# An antibody Fv against a bacterial C-methyltransferase domain-containing protein

The target protein: MTPKGVTEKSRLTYEYIQYSYNFYKNARQKLRDLYSDLERKGVKRIVFYGASDLAEIAYLSLQETNLELVAVVDDEKMGKKFMRFAVAGPAILGSVAHDVILITSINSTQIILRNIAAMGISPQDVVQIG

The starting Fv: VH: QVQLVQSGGGLVQPGGSLRVSCAASGFTLDDVFMDWVRQAPGKGFEWVGRSFSASDYSTTEYAASVRGRFTISRHTSEDLLYLELNTVKTEDTAVYFCARSDITESGYRFVDTGMDIWGQGTMVTVSS VL: DIQMTQSPSSVSASVGDRVIITCRASQGIDLGVAWYQQKPGRAPRLLIYDASKLQSGVPSRFSGRGSGTEFTLTINSLQPEDFATYYCQQNYKYPLTFGGGTKVEIK

The two are predicted to dock like this:
Amino acid sequence: MTPKGVTEKSRLTYEYIQYSYNFYKNARQKLRDLYSDLERKGVKRIVFYGASDLAEIAYLSLQETNLELVAVVDDEKMGKKFMRFAVAGPAILGSVAHDVILITSINSTQIILRNIAAMGISPQDVVQIG
Amino acid sequence: QVQLVQSGGGLVQPGGSLRVSCAASGFTLDDVFMDWVRQAPGKGFEWVGRSFSASDYSTTEYAASVRGRFTISRHTSEDLLYLELNTVKTEDTAVYFCARSDITESGYRFVDTGMDIWGQGTMVTVSS
Amino acid sequence: DIQMTQSPSSVSASVGDRVIITCRASQGIDLGVAWYQQKPGRAPRLLIYDASKLQSGVPSRFSGRGSGTEFTLTINSLQPEDFATYYCQQNYKYPLTFGGGTKVEIK
Repeated sequence: MTPKGVTEKSRLTYEYIQYSYNFYKNARQKLRDLYSDLERKGVKRIVFYGASDLAEIAYLSLQETNLELVAVVDDEKMGKKFMRFAVAGPAILGSVAHDVILITSINSTQIILRNIAAMGISPQDVVQIG
Repeated sequence: QVQLVQSGGGLVQPGGSLRVSCAASGFTLDDVFMDWVRQAPGKGFEWVGRSFSASDYSTTEYAASVRGRFTISRHTSEDLLYLELNTVKTEDTAVYFCARSDITESGYRFVDTGMDIWGQGTMVTVSS
Repeated sequence: DIQMTQSPSSVSASVGDRVIITCRASQGIDLGVAWYQQKPGRAPRLLIYDASKLQSGVPSRFSGRGSGTEFTLTINSLQPEDFATYYCQQNYKYPLTFGGGTKVEIK
């Protein structure tokens, strides 16, 4: 039985909002832990791989740190805008100075890892939201 | 049983060509890293190169000493890996091993598992 | 390229001894080290990866430590089957590179 005055449509909307908020909170906490660890290791420059909603959350959390976003890359969204950046193709990973690549895609991690590896970049220079 | 079985090799003259094969058994080559590593007689190891996946557009990394002369390829439908040695030199004389590696996750990190399966080795001798 | 400098080049030891092998990287490589055992005429066997993770099927007398530039492999109680040559290898950055090896011999 749904809460007082709640229809089935309203109940599904409420559950969707709660799920989305919990996802956001969990992502923010994981990002704080990740960025704190990267700072301890002396990381300065980060690239986001994936111009996504998850990347927006990652960018927001990054503003709480001394880490610098130096590029945003995406296989499909080259030329689109992400915050203050023009999204670049992944080929710039060979020319842009960076310390770590953060995967900011929810559903493409394995494909992105293979693309990065195919460029000769060690998987140990790549991180994900854990 | 998971294993890598090698074949090919032998004697080749400087400037010649040779192919070494590596057959996977008990697993598929689809989504693992495959390396070639060589060991000169009485010496340590030199990494030759890595094939990253079976994708048609997969990049292969090579050690500088063999780049442009050696080619690594996969024939995934047959679970075969090849090393083609071209324009060979006497310093290419070694036992050549194929090996499997993978990536695993550890929290936010990605970890190379190291070479957990090795072929038995194939001797290549480059001599006049 | 990252050089891996391994020491000692050989060690004479008795069954039951603790053996420590050191590997130094020419630059920081985080935890990107694997250790291998090789017996004459055989392919290497993976012992340790990610500096300290024990490969499945490897006896617990083997352990790895280190991060950054200095790494060790320890054999806590040497057994007759442990007389072999041991190699470190970095897999942090291409090209992958190996240490020069440490031969563990019977005293």

Residues of the heavy chain (HC) and light chain (LC) are numbered sequentially along each chain. All structures and binding effects described here are computed predictions, not measurements.

The site spans the target's C-terminal tail and nearby helices. HC Phe110 lies in a largely hydrophobic patch formed by target Ile103, Thr109, Leu113, Pro123, Val126 and Val127, while HC Tyr108 pairs its backbone with that of target Gln128. HC Phe33 and Phe52 rest against the helix bearing target Ala117, and the LC meets the loop around target Gln124. Each variant is made from, and compared with, the best design so far, called the incumbent.

## The target's tail and the Gln124 loop

The first variant has asparagine in place of HC Gly107 and leucine in place of LC Ile29. It is predicted to associate far less readily than the incumbent, and no reliable complex emerges. Gly107 makes a backbone hydrogen bond to target Gln128, whereas Ile29 only grazes target Gln124. Glycine may allow a loop shape that asparagine disfavors, but the two mutations are not tested apart.

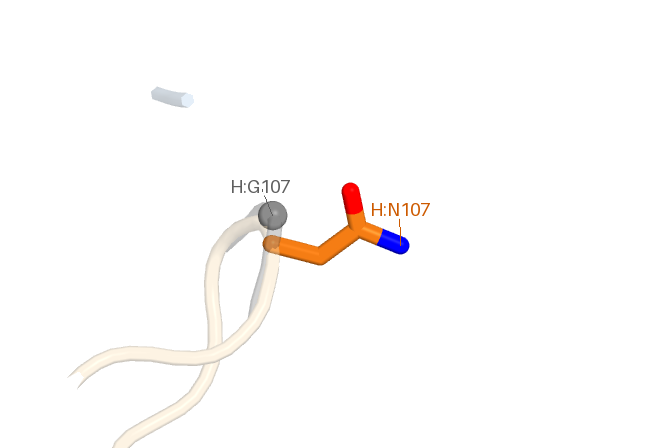
Asparagine in place of HC Gly107, with no target residue near enough to draw; close-ups show the old side chain in gray, the new in orange and target residues in blue. Here and below, any dashes link polar atoms that lie close in one sampled model; some don't hold up in repeat predictions, and the text doesn't count them.

In the presence of arginine in place of HC Glu105, lysine in place of LC Ile29 and proline in place of LC Gly32, predicted binding is greatly enhanced. Arg105 retains the hydrogen bond to target Gln128, lies along that residue and reaches the backbone of target Ile129. Pro32 turns a glancing contact with target Gln124 into real packing, while Lys29 makes no lasting contact. LC Tyr92 also settles against target Ser122 and Asp125, although HC Thr59 and Gly107 lose their hydrogen bonds. Arginine's reach and proline's rigidity may both contribute. This variant becomes the incumbent.

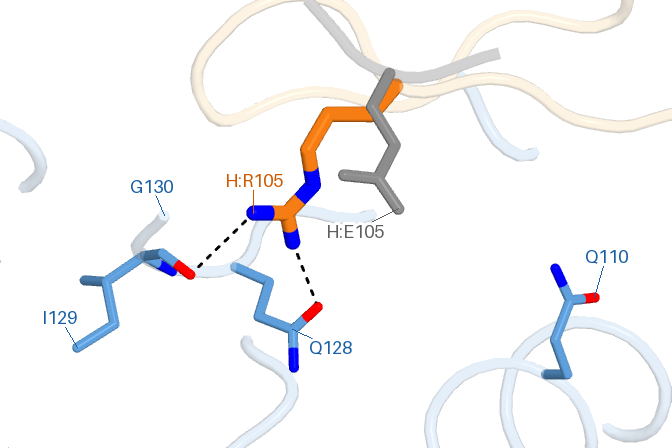
Arginine in place of HC Glu105, with target Gln110, Gln128, Ile129 and Gly130.

With isoleucine in place of LC Asn91, the Fv is expected to bind about as before. Either side chain only brushes target Ser122, so polarity here probably matters little in this pose. The incumbent stays.

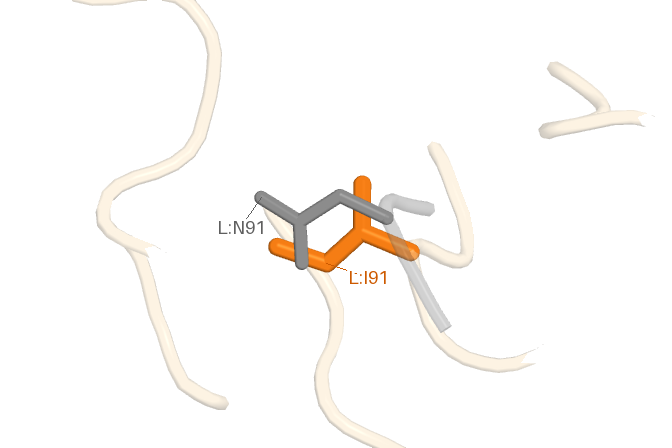
Isoleucine in place of LC Asn91, with no target residue near enough to draw.

## HC CDR3 and the surrounding contacts

With leucine in place of HC Thr59 and isoleucine in place of HC Phe110, the modelled interaction is severely undermined, leaving no dependable pose. Thr59 rests on target Ala118, and Phe110 spans the hydrophobic patch. Isoleucine is greasy but probably cannot cover the same surface as a flat ring, although the mutation at 59 may share responsibility.

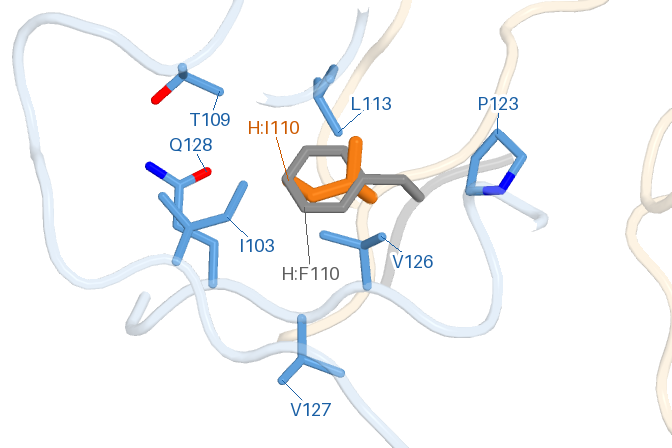
Isoleucine in place of HC Phe110, with target Ile103, Thr109, Leu113, Pro123 and Val126 to Gln128.

The Fv with glutamine in place of HC Arg109 and tyrosine in place of LC Pro32 is predicted to underperform the incumbent by a wide margin. Locally, both mutations look attractive. Glutamine removes a positive charge near target Lys41, tyrosine extends the packing from target Gln124 to Pro123, and both hydrogen-bond to the Gln124 backbone. However, LC Tyr92 loses its packing and hydrogen bond with target Asp125, and HC Tyr108 leaves target Asp33. The new contacts may come at the expense of the surrounding fit.

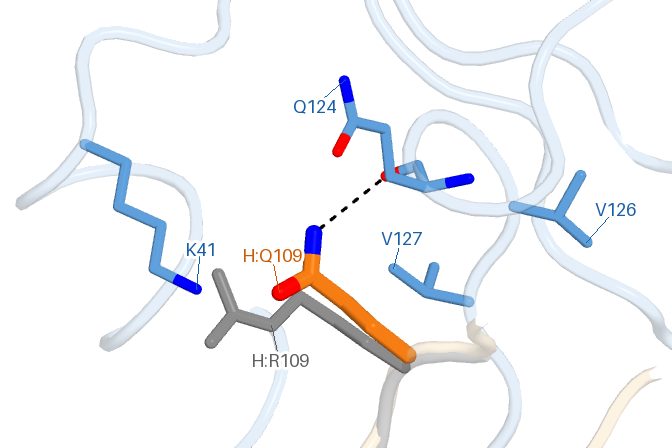
Glutamine in place of HC Arg109, with target Lys41, Gln124, Val126 and Val127.

For proline in place of HC Arg109, alone, the computed verdict is much worse binding. The Fv adopts a different pose, in which Pro109 merely skims target Val70, Ala71 and Val96. Proline restricts the backbone and lacks an amide hydrogen, so it plausibly distorts the segment between HC Tyr108 and Phe110. Again, removing the charge near target Lys41 brings no net benefit.

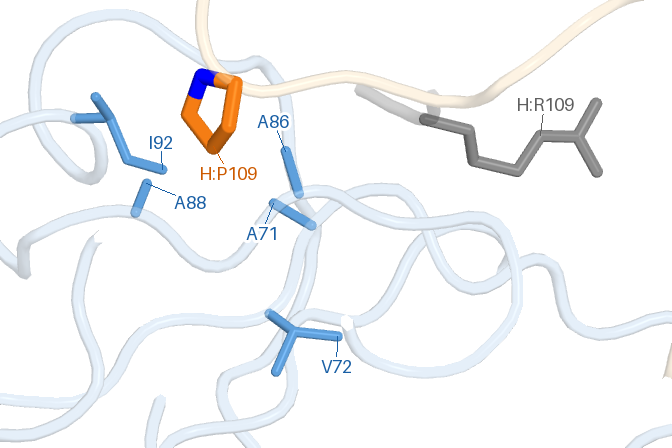
Proline in place of HC Arg109, with the old binder laid onto the new pose and target Ala71, Val72, Ala86, Ala88 and Ile92 drawn.

The variant with valine in place of HC Phe110 is expected to associate far less readily than the incumbent, and cannot be placed on the target with confidence. This single mutation isolates the importance of position 110. Valine probably leaves much of the patch between target Ile103, Leu113 and Val126 unfilled, suggesting that hydrophobicity without sufficient size is not enough.

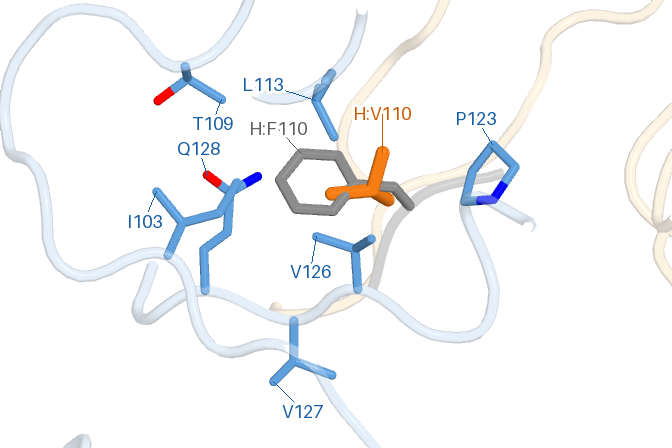
Valine in place of HC Phe110, with target Ile103, Thr109, Leu113, Pro123 and Val126 to Gln128.

In the presence of tryptophan in place of HC Phe52 and valine in place of HC Ile103, modelled binding is diminished. Tryptophan keeps the contact with target Ala117 but loses Ala118, and the shorter valine keeps target Pro123 but loses Leu113. HC Ala54 gains a contact with target Arg114, apparently too little to compensate. Both original side chains seem better matched to their surfaces, though either mutation could account for the decline.

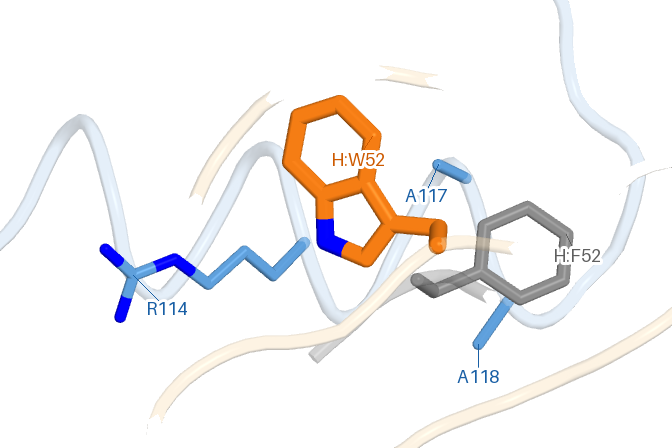
Tryptophan in place of HC Phe52, with target Arg114, Ala117 and Ala118.

With asparagine in place of HC Tyr57, tryptophan in place of HC Phe110 and histidine in place of LC Leu31, the Fv is predicted to bind more loosely. Trp110 stays in the patch, hydrogen-bonding to target Gln128 and pairing its backbone with target Gln124 and Val126. Yet it gives up packing against target Ile103 and Val127, and HC Arg105 loses its hydrogen bonds to the tail, so the larger ring may sit differently. Position 57 also loses its contact with target Asn115, while position 31 remains marginal.

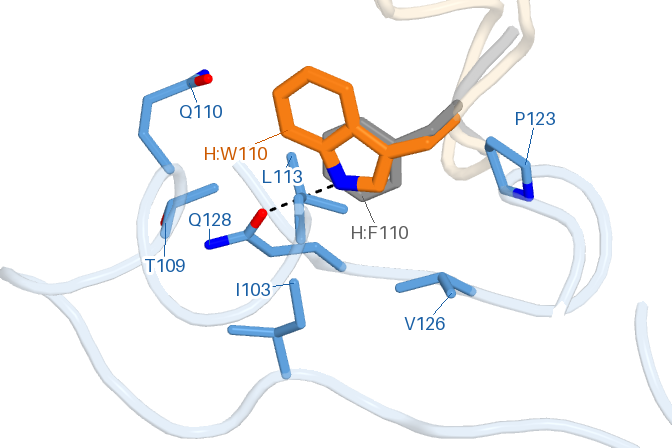
Tryptophan in place of HC Phe110, with target Ile103, Thr109, Gln110, Leu113, Pro123, Val126 and Gln128.

With isoleucine in place of HC Phe33, leucine in place of HC Phe110 and phenylalanine in place of LC Tyr94, the predicted interaction is badly weakened and no trustworthy pose remains. The original rings cover target Ala117, the hydrophobic patch and target Gly120, respectively. The causes cannot be separated, but the result fits the pattern of the other aliphatic residues at 110.

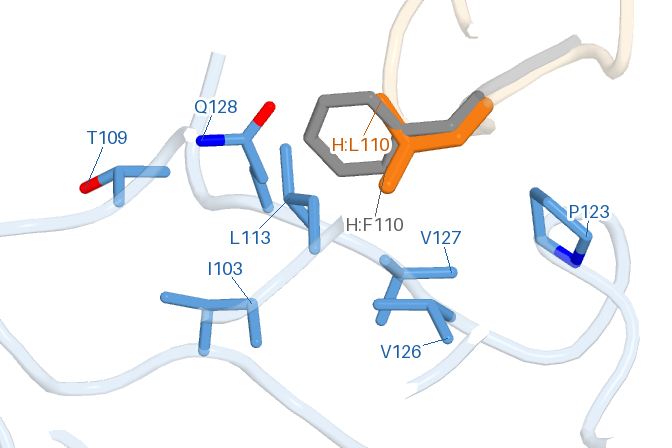
Leucine in place of HC Phe110, with target Ile103, Thr109, Leu113, Pro123 and Val126 to Gln128.

## The Arg114 helix and the loops across the interface

The Fv with alanine in place of HC Asp31 and serine in place of LC Asp50 is predicted to outbind the incumbent. Asp31 forms a salt bridge and a backbone hydrogen bond with target Arg114, which alanine scarcely touches, and neither residue at LC 50 holds a target contact. Elsewhere, HC Arg109 gains packing against target Val127, and HC Phe110 pairs its backbone with target Gln124. An exposed salt bridge may be worth little if giving it up lets CDR3 seat better, though that link is an inference. Both mutations are carried forward.

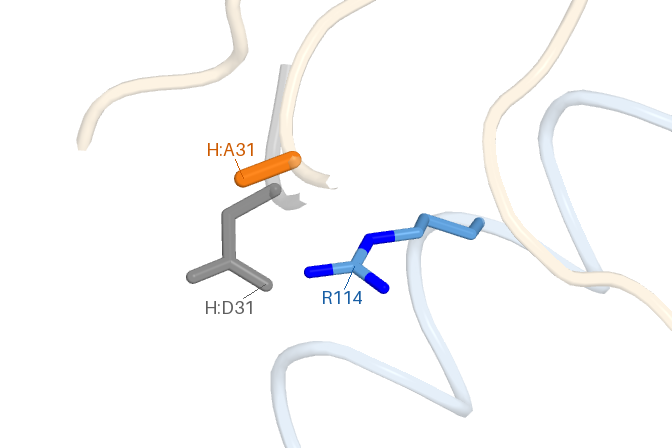
Alanine in place of HC Asp31, with target Arg114.

For alanine in place of HC Ser53, tyrosine in place of HC Arg105 and threonine in place of HC Val111, the computed verdict is far worse binding, without a credible pose. Ser53 and Val111 only skirt target Arg114 and Pro123, respectively, whereas Arg105 hydrogen-bonds to the Gln128 side chain and the backbone of target Gln128 and Ile129. Arg105 is thus the likeliest loss, since a stiff ring cannot readily imitate a flexible chain tipped with hydrogen-bond donors.

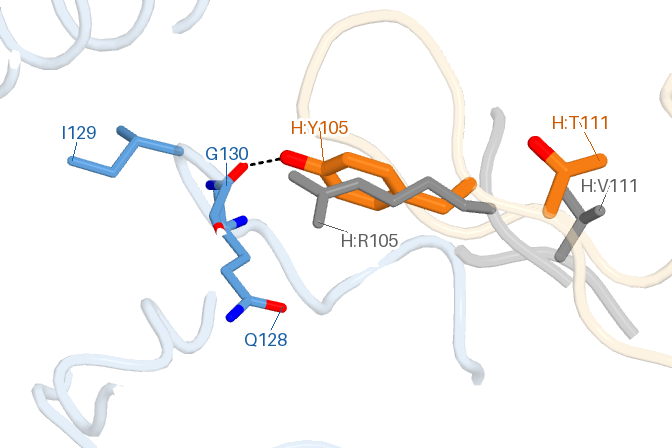
Tyrosine in place of HC Arg105 and threonine in place of HC Val111, with target Gln128, Ile129 and Gly130.

The variant with arginine in place of HC Ser58, threonine in place of HC Asp112 and leucine in place of LC Pro32 is expected to associate less readily than the incumbent. Arg58 adds packing and a hydrogen bond at target Ala118, Leu32 still meets target Gln124, and position 112 stays at the fringe of target Pro123. These contacts do not explain the decline; losing proline's backbone restraint is one possibility.

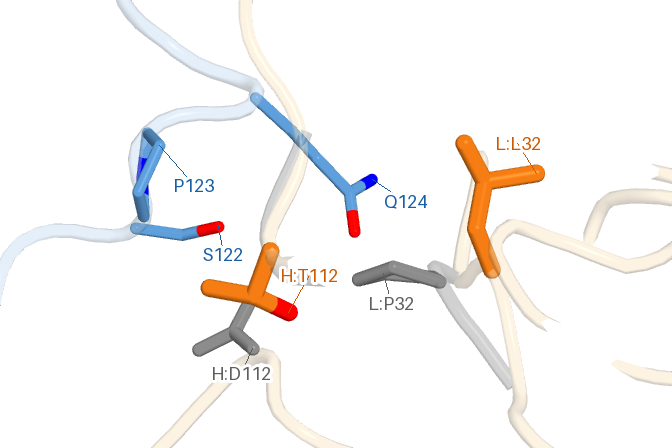
Leucine in place of LC Pro32 and threonine in place of HC Asp112, with target Ser122, Pro123 and Gln124.

In the presence of serine in place of HC Ala31, arginine in place of HC Ala54 and lysine in place of HC Arg109, predicted binding is essentially unaffected. Positions 31 and 54 lose only faint contacts with target Arg114. Lys109 keeps the charge near target Lys41 but drops arginine's contacts with target Gln124 and Val127, and the HC Phe110 backbone pairing with Gln124 also goes. Another long, basic side chain thus seems acceptable at 109. The incumbent is retained.

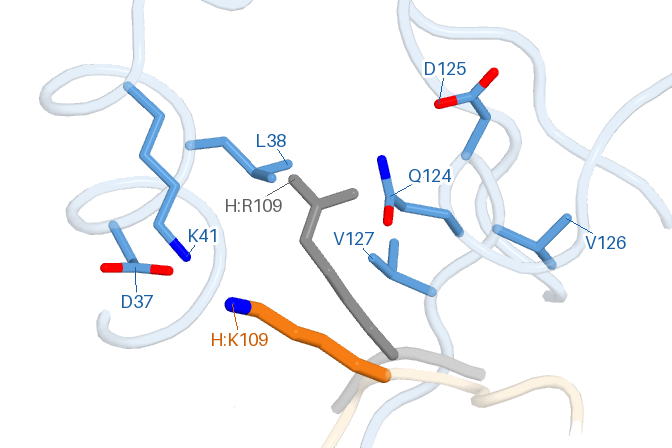
Lysine in place of HC Arg109, with target Asp37, Leu38, Lys41 and Gln124 to Val127.

With leucine in place of HC Met34, the Fv is predicted to bind more tightly. Neither residue makes a stable target contact, but HC Val32 now rests against target Arg114, and HC Phe110 adds backbone pairing with target Val126. Position 34 typically faces the core of the antibody domain, so leucine probably acts by adjusting the loops from beneath. This variant becomes the incumbent.

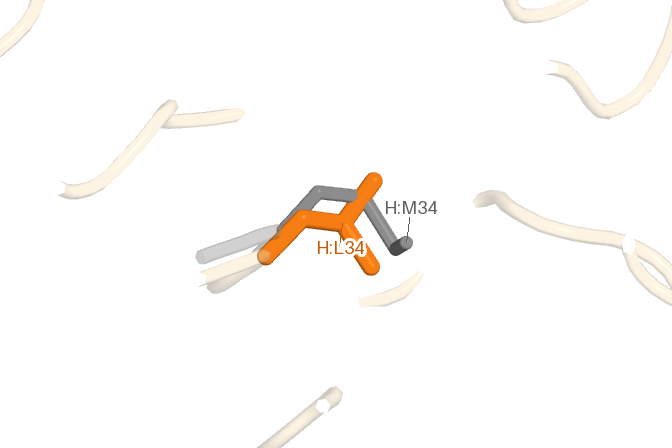
Leucine in place of HC Met34, with no target residue near enough to draw.

With tryptophan in place of HC Val32, isoleucine in place of HC Arg109 and asparagine in place of LC Tyr94, the modelled interaction is strongly undermined and no pose is reliable. Tryptophan may crowd target Arg114, isoleucine lacks arginine's reach and polar tip near target Gln124 and Val127, and asparagine removes the ring covering target Gly120. Any of these could be responsible.

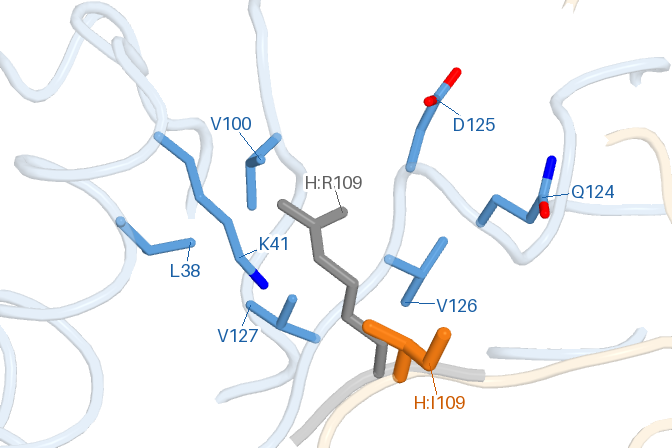
Isoleucine in place of HC Arg109, with target Leu38, Lys41, Val100 and Gln124 to Val127.

## The whole interface

The best design carries HC Ala31, Leu34 and Arg105 with LC Lys29, Pro32 and Ser50. It is predicted to bind far better than the starting Fv, through a confidently modelled interface.

Its sequence: VH: QVQLVQSGGGLVQPGGSLRVSCAASGFTLDAVFLDWVRQAPGKGFEWVGRSFSASDYSTTEYAASVRGRFTISRHTSEDLLYLELNTVKTEDTAVYFCARSDITRSGYRFVDTGMDIWGQGTMVTVSS VL: DIQMTQSPSSVSASVGDRVIITCRASQGKDLPVAWYQQKPGRAPRLLIYSASKLQSGVPSRFSGRGSGTEFTLTINSLQPEDFATYYCQQNYKYPLTFGGGTKVEIK

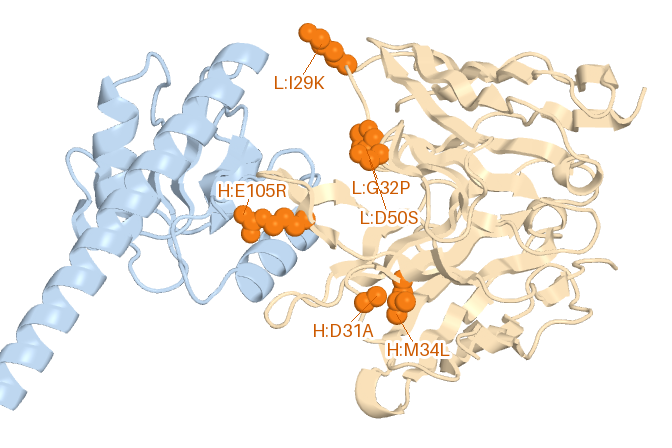
The final complex, with the target in pale blue, the Fv in pale orange and side chains that differ from the start as orange spheres.

## What this target wants from a binder

The predictions favor phenylalanine at HC 110, filling the patch around target Leu113, Pro123 and Val126, within a loop whose backbone pairs with the target's tail. Beside it, they favor arginine at HC 105 to hydrogen-bond to that tail, tyrosine at HC 108, and arginine or lysine at HC 109 despite the nearby target Lys41.

Around this core, the evidence comes mostly from combined mutations and retained contacts. It favors phenylalanines at HC 33 and 52 over target Ala117, isoleucine at HC 103 against target Pro123, proline at LC 32 against target Gln124, and tyrosines at LC 92 and 94 along the loop from target Gly120 to Asp125. Leucine at HC 34 appears to help indirectly, and a salt bridge to target Arg114 seems dispensable.

The clearest things to avoid are a small aliphatic residue at HC 110 and proline at HC 109. Variants that replace HC Gly107 or enlarge the rings at HC 52 or 110 also fare worse in the predictions, though always alongside other mutations. An added contact is a poor guide by itself, because the favored designs also keep HC CDR3 seated along the target's tail.